# Designing a minibinder for KapB

The target is the sporulation phosphorelay system protein KapB, from Paenibacillaceae.

Target sequence: MQEQAIQVHQIVRVSYKSGQYLAEVLELKPPKATVKILAVQKHPDQGDLHHPMQGDVLMFHQRRALSYQEKIMVPLGAIQPYQGEVPEYRGSLLLAVEQELARLREMDGSWAERSIQELETLQREYAAQR

Starting binder sequence: NLEKVLALLLYAVEEIIYFSEELEEMIELGQSEEIIREAVEDFIDLLRRVMRKIEEAMREEEEERRRRGGGSSQ

In silico complex, binder last:
């Protein structure tokens, strides 16, 4: 297995706050990089990130996916090379929400139930956006 | 209950600090005005939800104190 050096303008997969995205590298300043979001691969988890998969928390937070072309700064270790097509952002967002809902509907417990409620709300909001 | 109110206040302060740091990063990265505006709106909505929970907890505490201060209920 050969690992390639990450380059500016390269398309990569990025993990960020429980979500996964496809992004373009804009700037490299080791040990970090700035990237621009192009598509959603996994929608972020709902609730309290300090208490993952727990529904009985003080505040159960609704967490949106990063927006198209949103810029974030991430450690290089959160970046992986990506070889494939980059889907259109809006389609990728709606698919990611549906995939997360399907996954949660196979689960029991309060975290899954509350997460579904938040994601169904977000799904309606995303569908209403251009 | 007062413990719940304190916990909600601490949660709010932590979220304010976190969002302020996130906002500084957005400015540093040259984030678009539209994305910043959406983030601020989401944050304001979060704070409104926290405030409603605080108000509810305070009403519950006040009712508890009335019941205790008034003695046995009929």
């Amino acid at each position: 297995m050969q690992e390639q050096a990450i380059q500016v303008h390269q398309i990569v997969r990025v993990s960020y706050k429980s979500g996964q995205y496809l992004a373009e590298v804009l700037e490299l300043k080791p040990p970090k990089a700035t990237v621009k979001i192009l598509a959603v691969q996994k929608h972020p988890d709902q609730g309290d990130l300090h208490h993952p998969m727990q529904g009985d928390v003080l505040m159960f937070h609704q967490r949106r996916a990063l927006s198209y072309q949103e810029k974030i700064m991430v450690p290089l270790g959160a970046i992986q090379p990506y070889q494939g097509e980059v889907p259109e952002y809006r389609g990728s967002l709606l698919l990611a929400v549906e995939q997360e809902l399907a996954r949660l509907r196979e689960m029991d417990g309060s975290w899954a139930e509350r997460s579904i409620q938040e994601l169904e709300t977000l799904q309606r909001e995303y569908a209403a956006q251009r | 209950n007062l413990e719940k109110v304190l916990a909600l206040l601490l949660y709010a302060v932590e979220e304010i600090i976190y969002f302020s740091e996130e906002l500084e990063e957005m400015i540093e990265l040259g984030q678009s005005e539209e994305i910043i505006r959406e983030a601020v709106e989401d944050f304001i909505d979060l704070l409104r939800r926290v405030m409603r929970k605080i108000e509810e907890a305070m009403r519950e505490e006040e009712e508890e104190r009335r019941r205790r201060g008034g003695g046995s209920s009929q």

Every structure and every effect on binding described here comes from computation, not from measurement.

## D42E

The binder's D42, in helix 2, forms a salt bridge with the target's R64. Does D42E deserve priority when choosing binders to make?

Not particularly: predicted binding is about the same, and the starting binder remains the working design. E42 keeps the salt bridge and also rests against R64. The arginine seems to accept an acidic partner of either length.

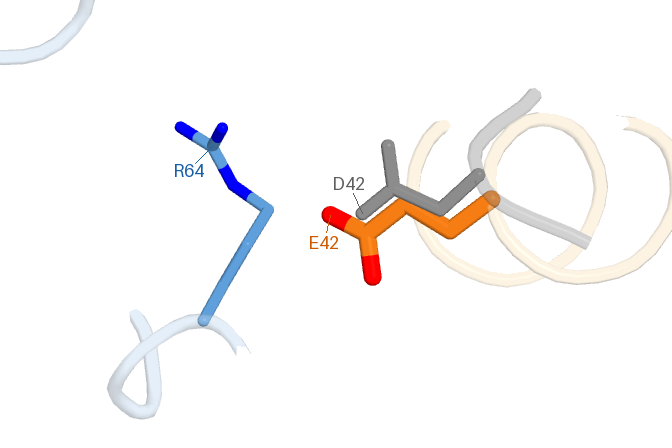
D42E beside the target's R64, with the old side chain in gray, the new one in orange and target residues in blue. Dashes in these pictures mark polar contacts in a single prediction; the text follows the consensus of the predictions, so the two can differ.

## F43H + L46F

Both binder positions lie in helix 2. F43 has no stable contact with the target, while L46 rests against the target's H61. Does this pair raise affinity, lower it or leave it alone?

It raises predicted affinity, and the mutant becomes the working design, so both substitutions carry forward. H43 also lacks a stable contact, but F46 touches the target's M59 as well as H61. The binder's A7 loses the target's L58. A broad aromatic ring plausibly covers the methionine and histidine better than leucine does, although neither substitution is tested alone.

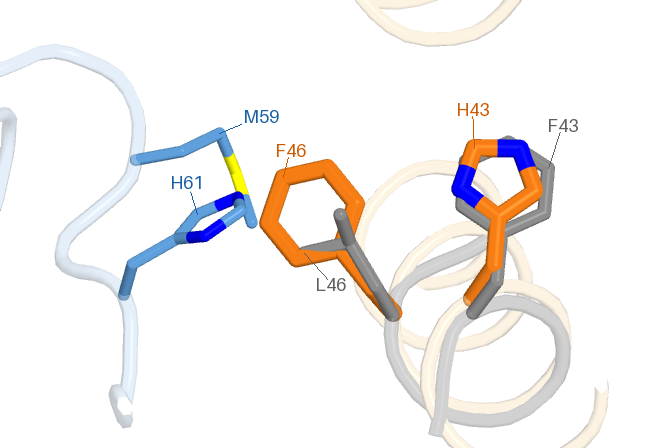
L46F and F43H, shown with the target's M59 and H61.

## I35K

The binder's I35, in helix 2, lies against the target's S67 and E70. What happens to binding with I35K?

Predicted binding deteriorates sharply, and the substitution is dropped. The binder can no longer be placed reliably on the target. Lysine might seem a natural partner for E70, but the site probably depends on the compact, nonpolar shape of isoleucine.

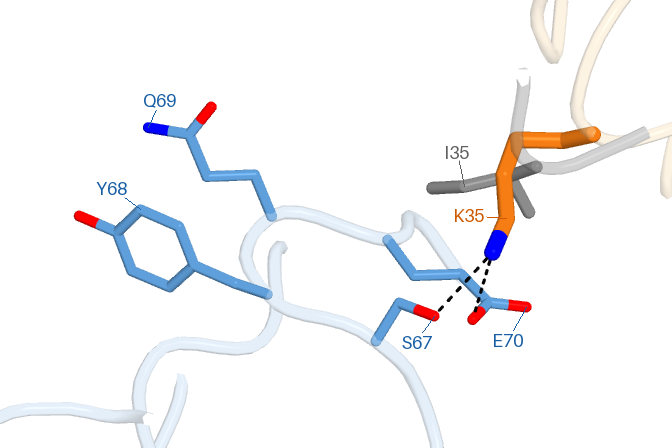
I35K, shown with the target's S67, Y68, Q69 and E70.

## V50F

In helix 2, the binder's V50 touches the target's M59. Should V50F be prioritized?

No: binding is predicted to fall, so valine stays. F50 still touches M59, and the binder's E15 gains contact with the target's H61. These contacts do not explain the decline, though the larger ring may crowd the space around M59.

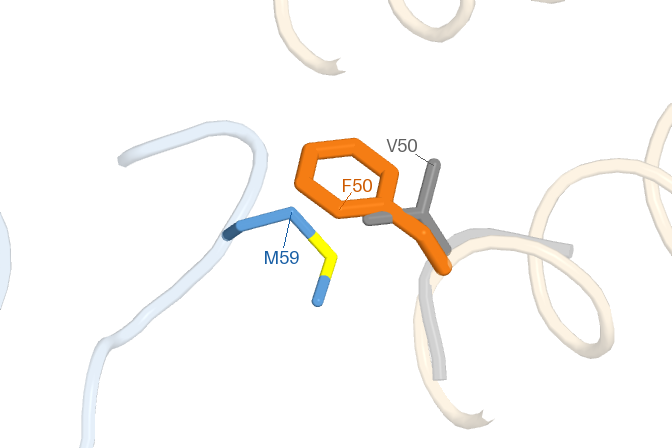
V50F next to the target's M59.

## V50A

Here the binder's V50, in contact with the target's M59, becomes smaller. Is V50A affinity-enhancing, affinity-reducing or affinity-neutral?

It is predicted to be neutral, and the working design keeps valine. A50 still reaches M59. Together with the phenylalanine result, this suggests that a small side chain is enough here and that extra bulk is unwelcome.

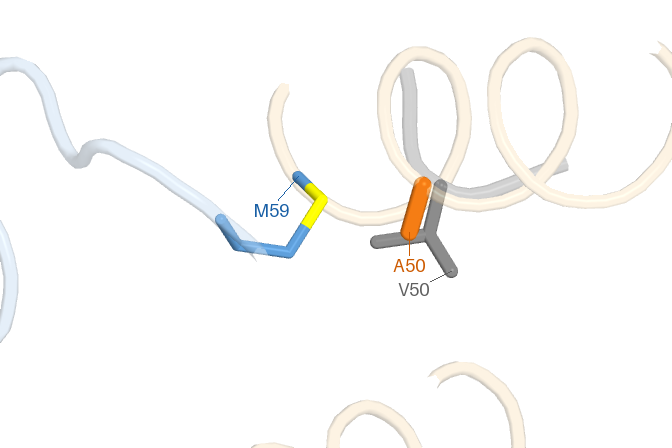
V50A next to the target's M59.

## Y11W + Q31R

The binder's Y11, in helix 1, rests on the target's L58 and M59. Its Q31, in the loop between the helices, touches the target's E70 and K71 and hydrogen-bonds to the K71 backbone. How does binding respond to Y11W + Q31R?

It becomes far weaker in the prediction, and neither substitution is kept. The model gives no dependable arrangement of the complex. Tryptophan may be too large for its site, or arginine may disrupt the backbone hydrogen bond, but the two effects cannot be separated.

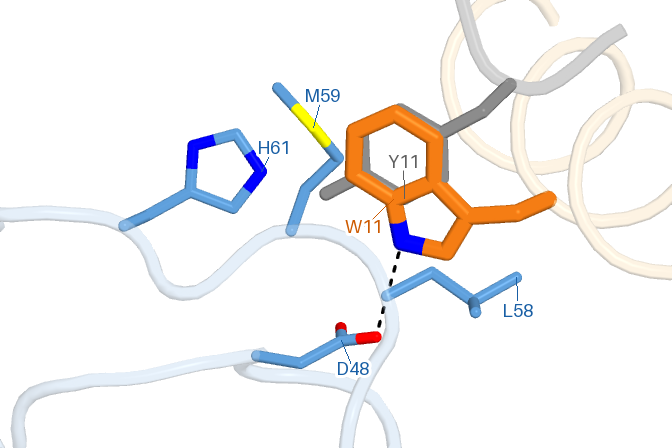
Y11W, shown with the target's D48, L58, M59 and H61.

## Q31A + R49K

The binder's Q31 hydrogen-bonds to the target's K71 backbone, while its R49, in helix 2, only grazes the target's M59, F60 and Q62. Is Q31A + R49K worth putting forward?

No: predicted binding falls steeply, and the working design stands. The binder's position becomes uncertain. Alanine has no side-chain group that can hydrogen-bond, which makes it the likelier cause, though the more conservative R49K may contribute.

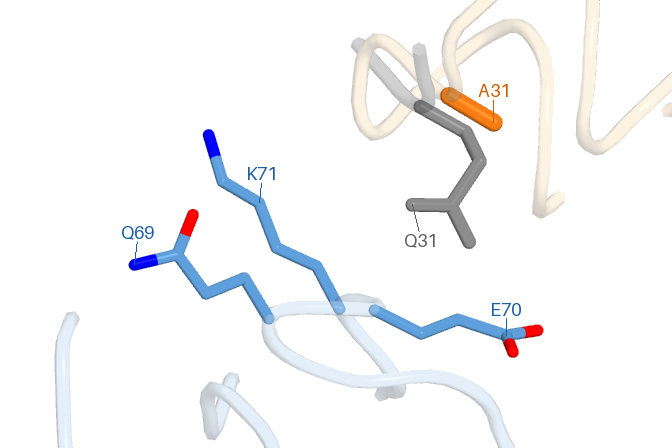
Q31A, shown with the target's Q69, E70 and K71.

## I35Q

This mutant replaces the binder's I35, which touches the target's S67 and E70, with an uncharged polar residue. How should its effect on affinity be classed?

As strongly affinity-reducing in the model, so isoleucine stays. Q35 keeps E70 but loses S67. The binder's Q31 also loses the target's E70, and its Y11 loses the target's L58. Since lysine and glutamine both do badly, the problem is probably the loss of a branched, nonpolar side chain more than charge itself.

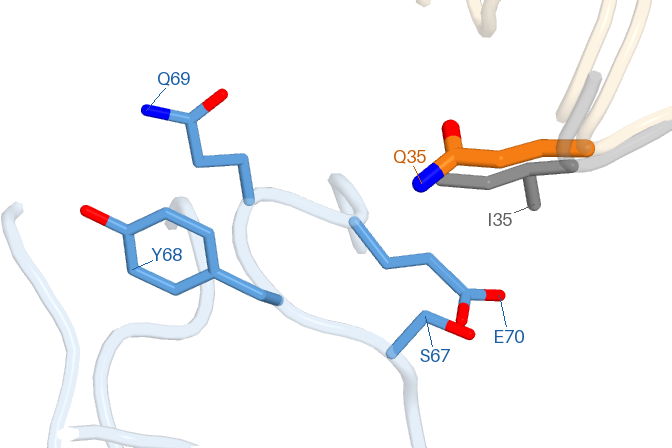
I35Q, shown with the target's S67, Y68, Q69 and E70.

## V50Y + K53P

The binder's V50 and K53, about a turn apart in helix 2, both touch the target's M59. What becomes of binding when they change to tyrosine and proline?

It is predicted to deteriorate, and the pair is set aside. Y50 stays against M59, but P53 has no lasting contact. The binder's L8 also loses M59, while its Y11 gains a hydrogen bond to the target's D48. Tyrosine may crowd the site as phenylalanine seems to, and proline tends to disrupt helices. Either could be responsible.

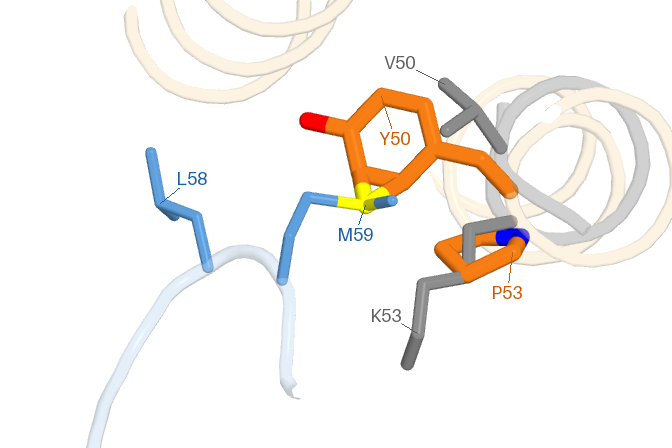
V50Y and K53P, shown with the target's L58 and M59.

## E38T

The binder's E38, in helix 2, makes only glancing contact with the target's S67. Is there a reason to prioritize E38T?

No particular reason: predicted binding hardly changes, and glutamate is retained. T38 brushes the target's R64 instead, and the binder's R49 settles against the target's M59. Position 38 appears peripheral in this design, so its length and charge seem to matter little.

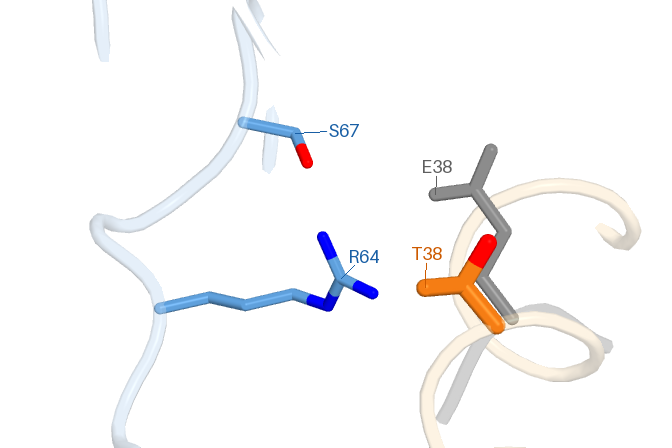
E38T, shown with the target's R64 and S67.

## Q31K + R49A

The binder's Q31 touches the target's E70 and hydrogen-bonds to the K71 backbone, and its R49 sits loosely by the target's M59, F60 and Q62. Does Q31K + R49A enhance affinity, reduce it or make no difference?

It greatly reduces predicted affinity and is not carried forward. No trustworthy placement of the binder emerges. Lysine lacks the glutamine amide and brings a positive charge close to the target's K71, which may outweigh any attraction to E70. Shortening R49 could also play a part.

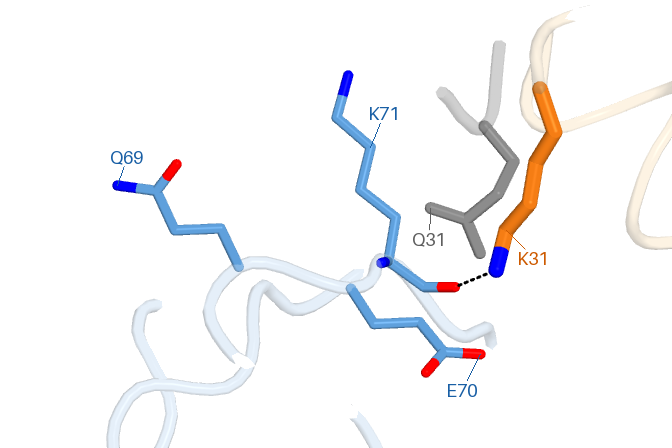
Q31K, shown with the target's Q69, E70 and K71.

## E25Y + F46V

The binder's E25, in helix 1, just reaches the target's M73, and its F46 covers the target's M59 and H61. What happens to binding with E25Y + F46V?

The model predicts a large decline, so the working design is unchanged. Y25 makes fuller contact with M73, but V46 touches only H61, and the binder's L8 loses M59 too. Poorer coverage of M59 is a plausible cause, and valine also suits helices less well. An unfavorable effect of the tyrosine cannot be excluded.

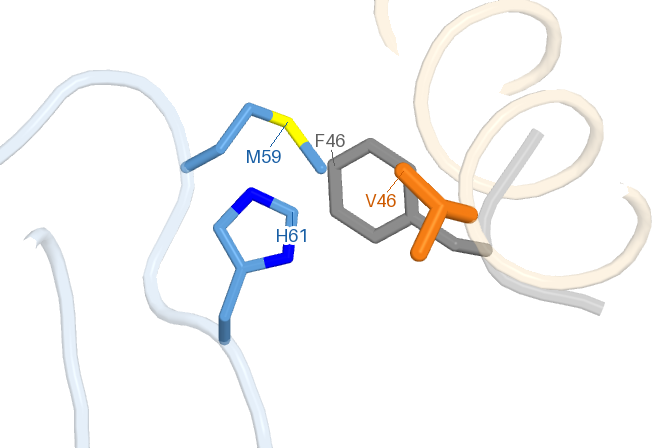
F46V, shown with the target's M59 and H61.

## Q31K + F46M

This mutant changes the binder's Q31, at the target's E70 and K71, along with its F46, at the target's M59 and H61. Should it be high on the list to make?

No: predicted binding drops heavily, and both original residues stay. The model cannot settle on how the proteins meet. Both mutants carrying Q31K fare this way, which casts suspicion on the lysine. However, flexible methionine may also be a poor replacement for the flat ring at position 46.

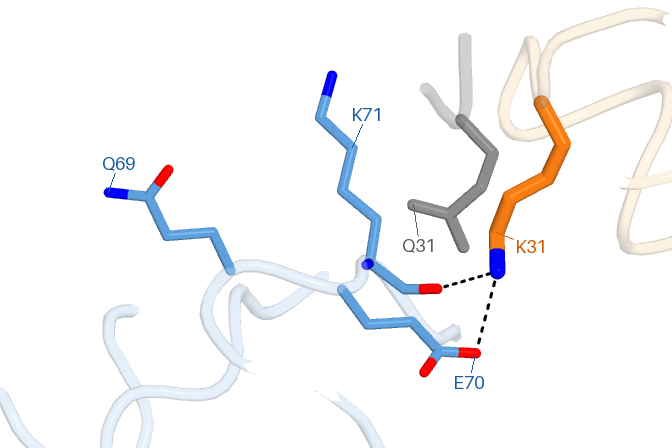
Q31K and the nearby target residues Q69, E70 and K71.

## L29G

Near the end of helix 1, the binder's L29 nestles among the target's strand residues T34, K71, I72 and M73. Which way, if any, does L29G move affinity?

Sharply downward in the prediction, so leucine is kept. The binder no longer has a well-defined position. Glycine removes the side chain that fills this largely nonpolar surface and may also loosen the helix, suggesting that L29 is an anchor.

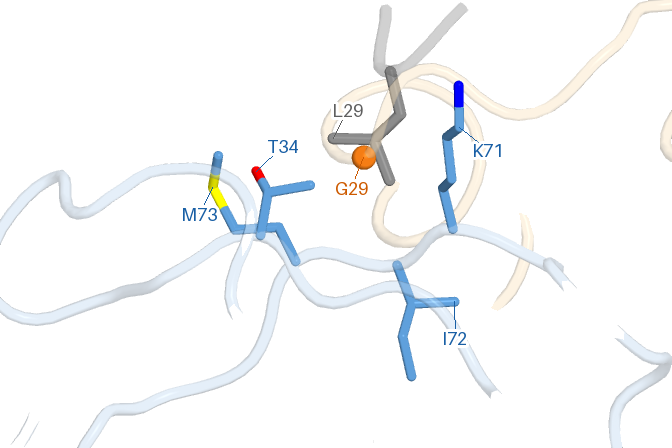
L29G, shown with the target's T34, K71, I72 and M73.

## L8K

The binder's L8, in helix 1, lies against the target's L58 and M59. How does binding fare with L8K?

It is expected to weaken, and the substitution is left behind. K8 keeps L58 but loses M59. The hydrocarbon stem of lysine can probably replace part of the leucine, but its charged tip is a poor match for these hydrophobic neighbors.

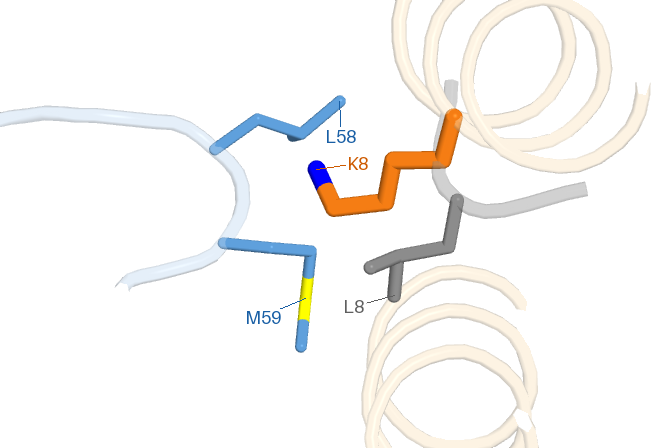
L8K, shown with the target's L58 and M59.

## Q31N

The binder's loop residue Q31 touches the target's E70 and K71 and hydrogen-bonds to the K71 backbone. Does Q31N merit priority?

Yes: predicted binding rises, and this mutant becomes the working design. N31 gives up E70 but keeps both the contact and the backbone hydrogen bond with K71. Along helix 2, the binder's E38 gains a hydrogen bond to the target's S67, D42 rests against the target's R64, and R49 forms a salt bridge with the target's E118. The shorter amide may preserve the hydrogen bond while letting that helix sit more favorably.

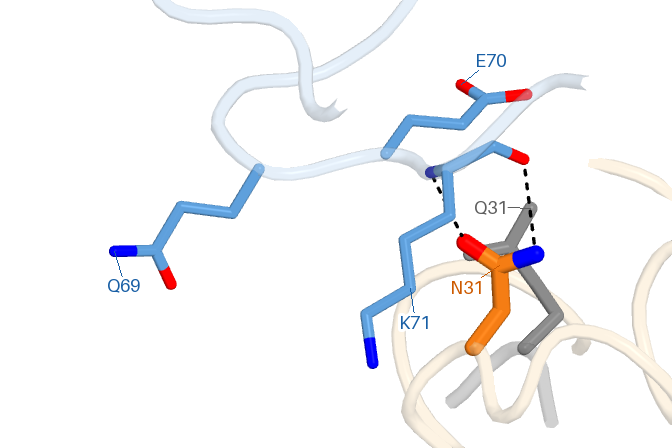
Q31N, shown with the target's Q69, E70 and K71.

## The resulting design

The best design carries Q31N + F43H + L46F. It is predicted to bind better than the starting binder, and its interface is modelled with confidence.

Final binder sequence: NLEKVLALLLYAVEEIIYFSEELEEMIELGNSEEIIREAVEDHIDFLRRVMRKIEEAMREEEEERRRRGGGSSQ

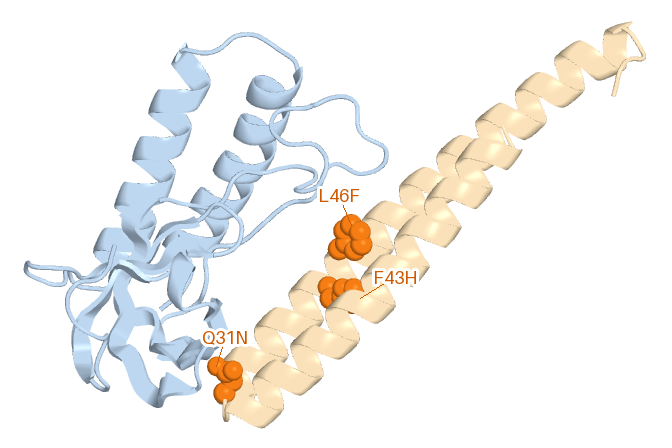
The whole final complex, with the target in pale blue, the binder in pale orange and the side chains that differ from the start as orange spheres.

## What KapB wants from a binder

Against the target's strand residues and the adjoining loop, the predictions favor nonpolar leucine at binder position 29 and isoleucine at 35. Avoid glycine at 29, and lysine or glutamine at 35. At 31 they favor an amide that hydrogen-bonds to the target's K71 backbone, with asparagine ahead of glutamine. Mutants with alanine, lysine or arginine there all do much worse, although each carries a second substitution.

Around the target's L58, M59 and H61, the predictions favor hydrophobic cover from the binder's L8, Y11 and F46, with K53 alongside and a small valine or alanine at 50. The evidence for Y11, F46 and K53 comes only from paired substitutions. Avoid lysine at 8 and aromatic bulk at 50, and be wary of proline at 53.

Polar contacts complete the modelled interface: the binder's Y18 and E22 meet the target's K17, and its R49 pairs with the target's E118. Of the polar positions, 42 and 38 look tolerant, with aspartate or glutamate at 42 and glutamate or threonine at 38 giving similar predicted binding in the designs where they are compared.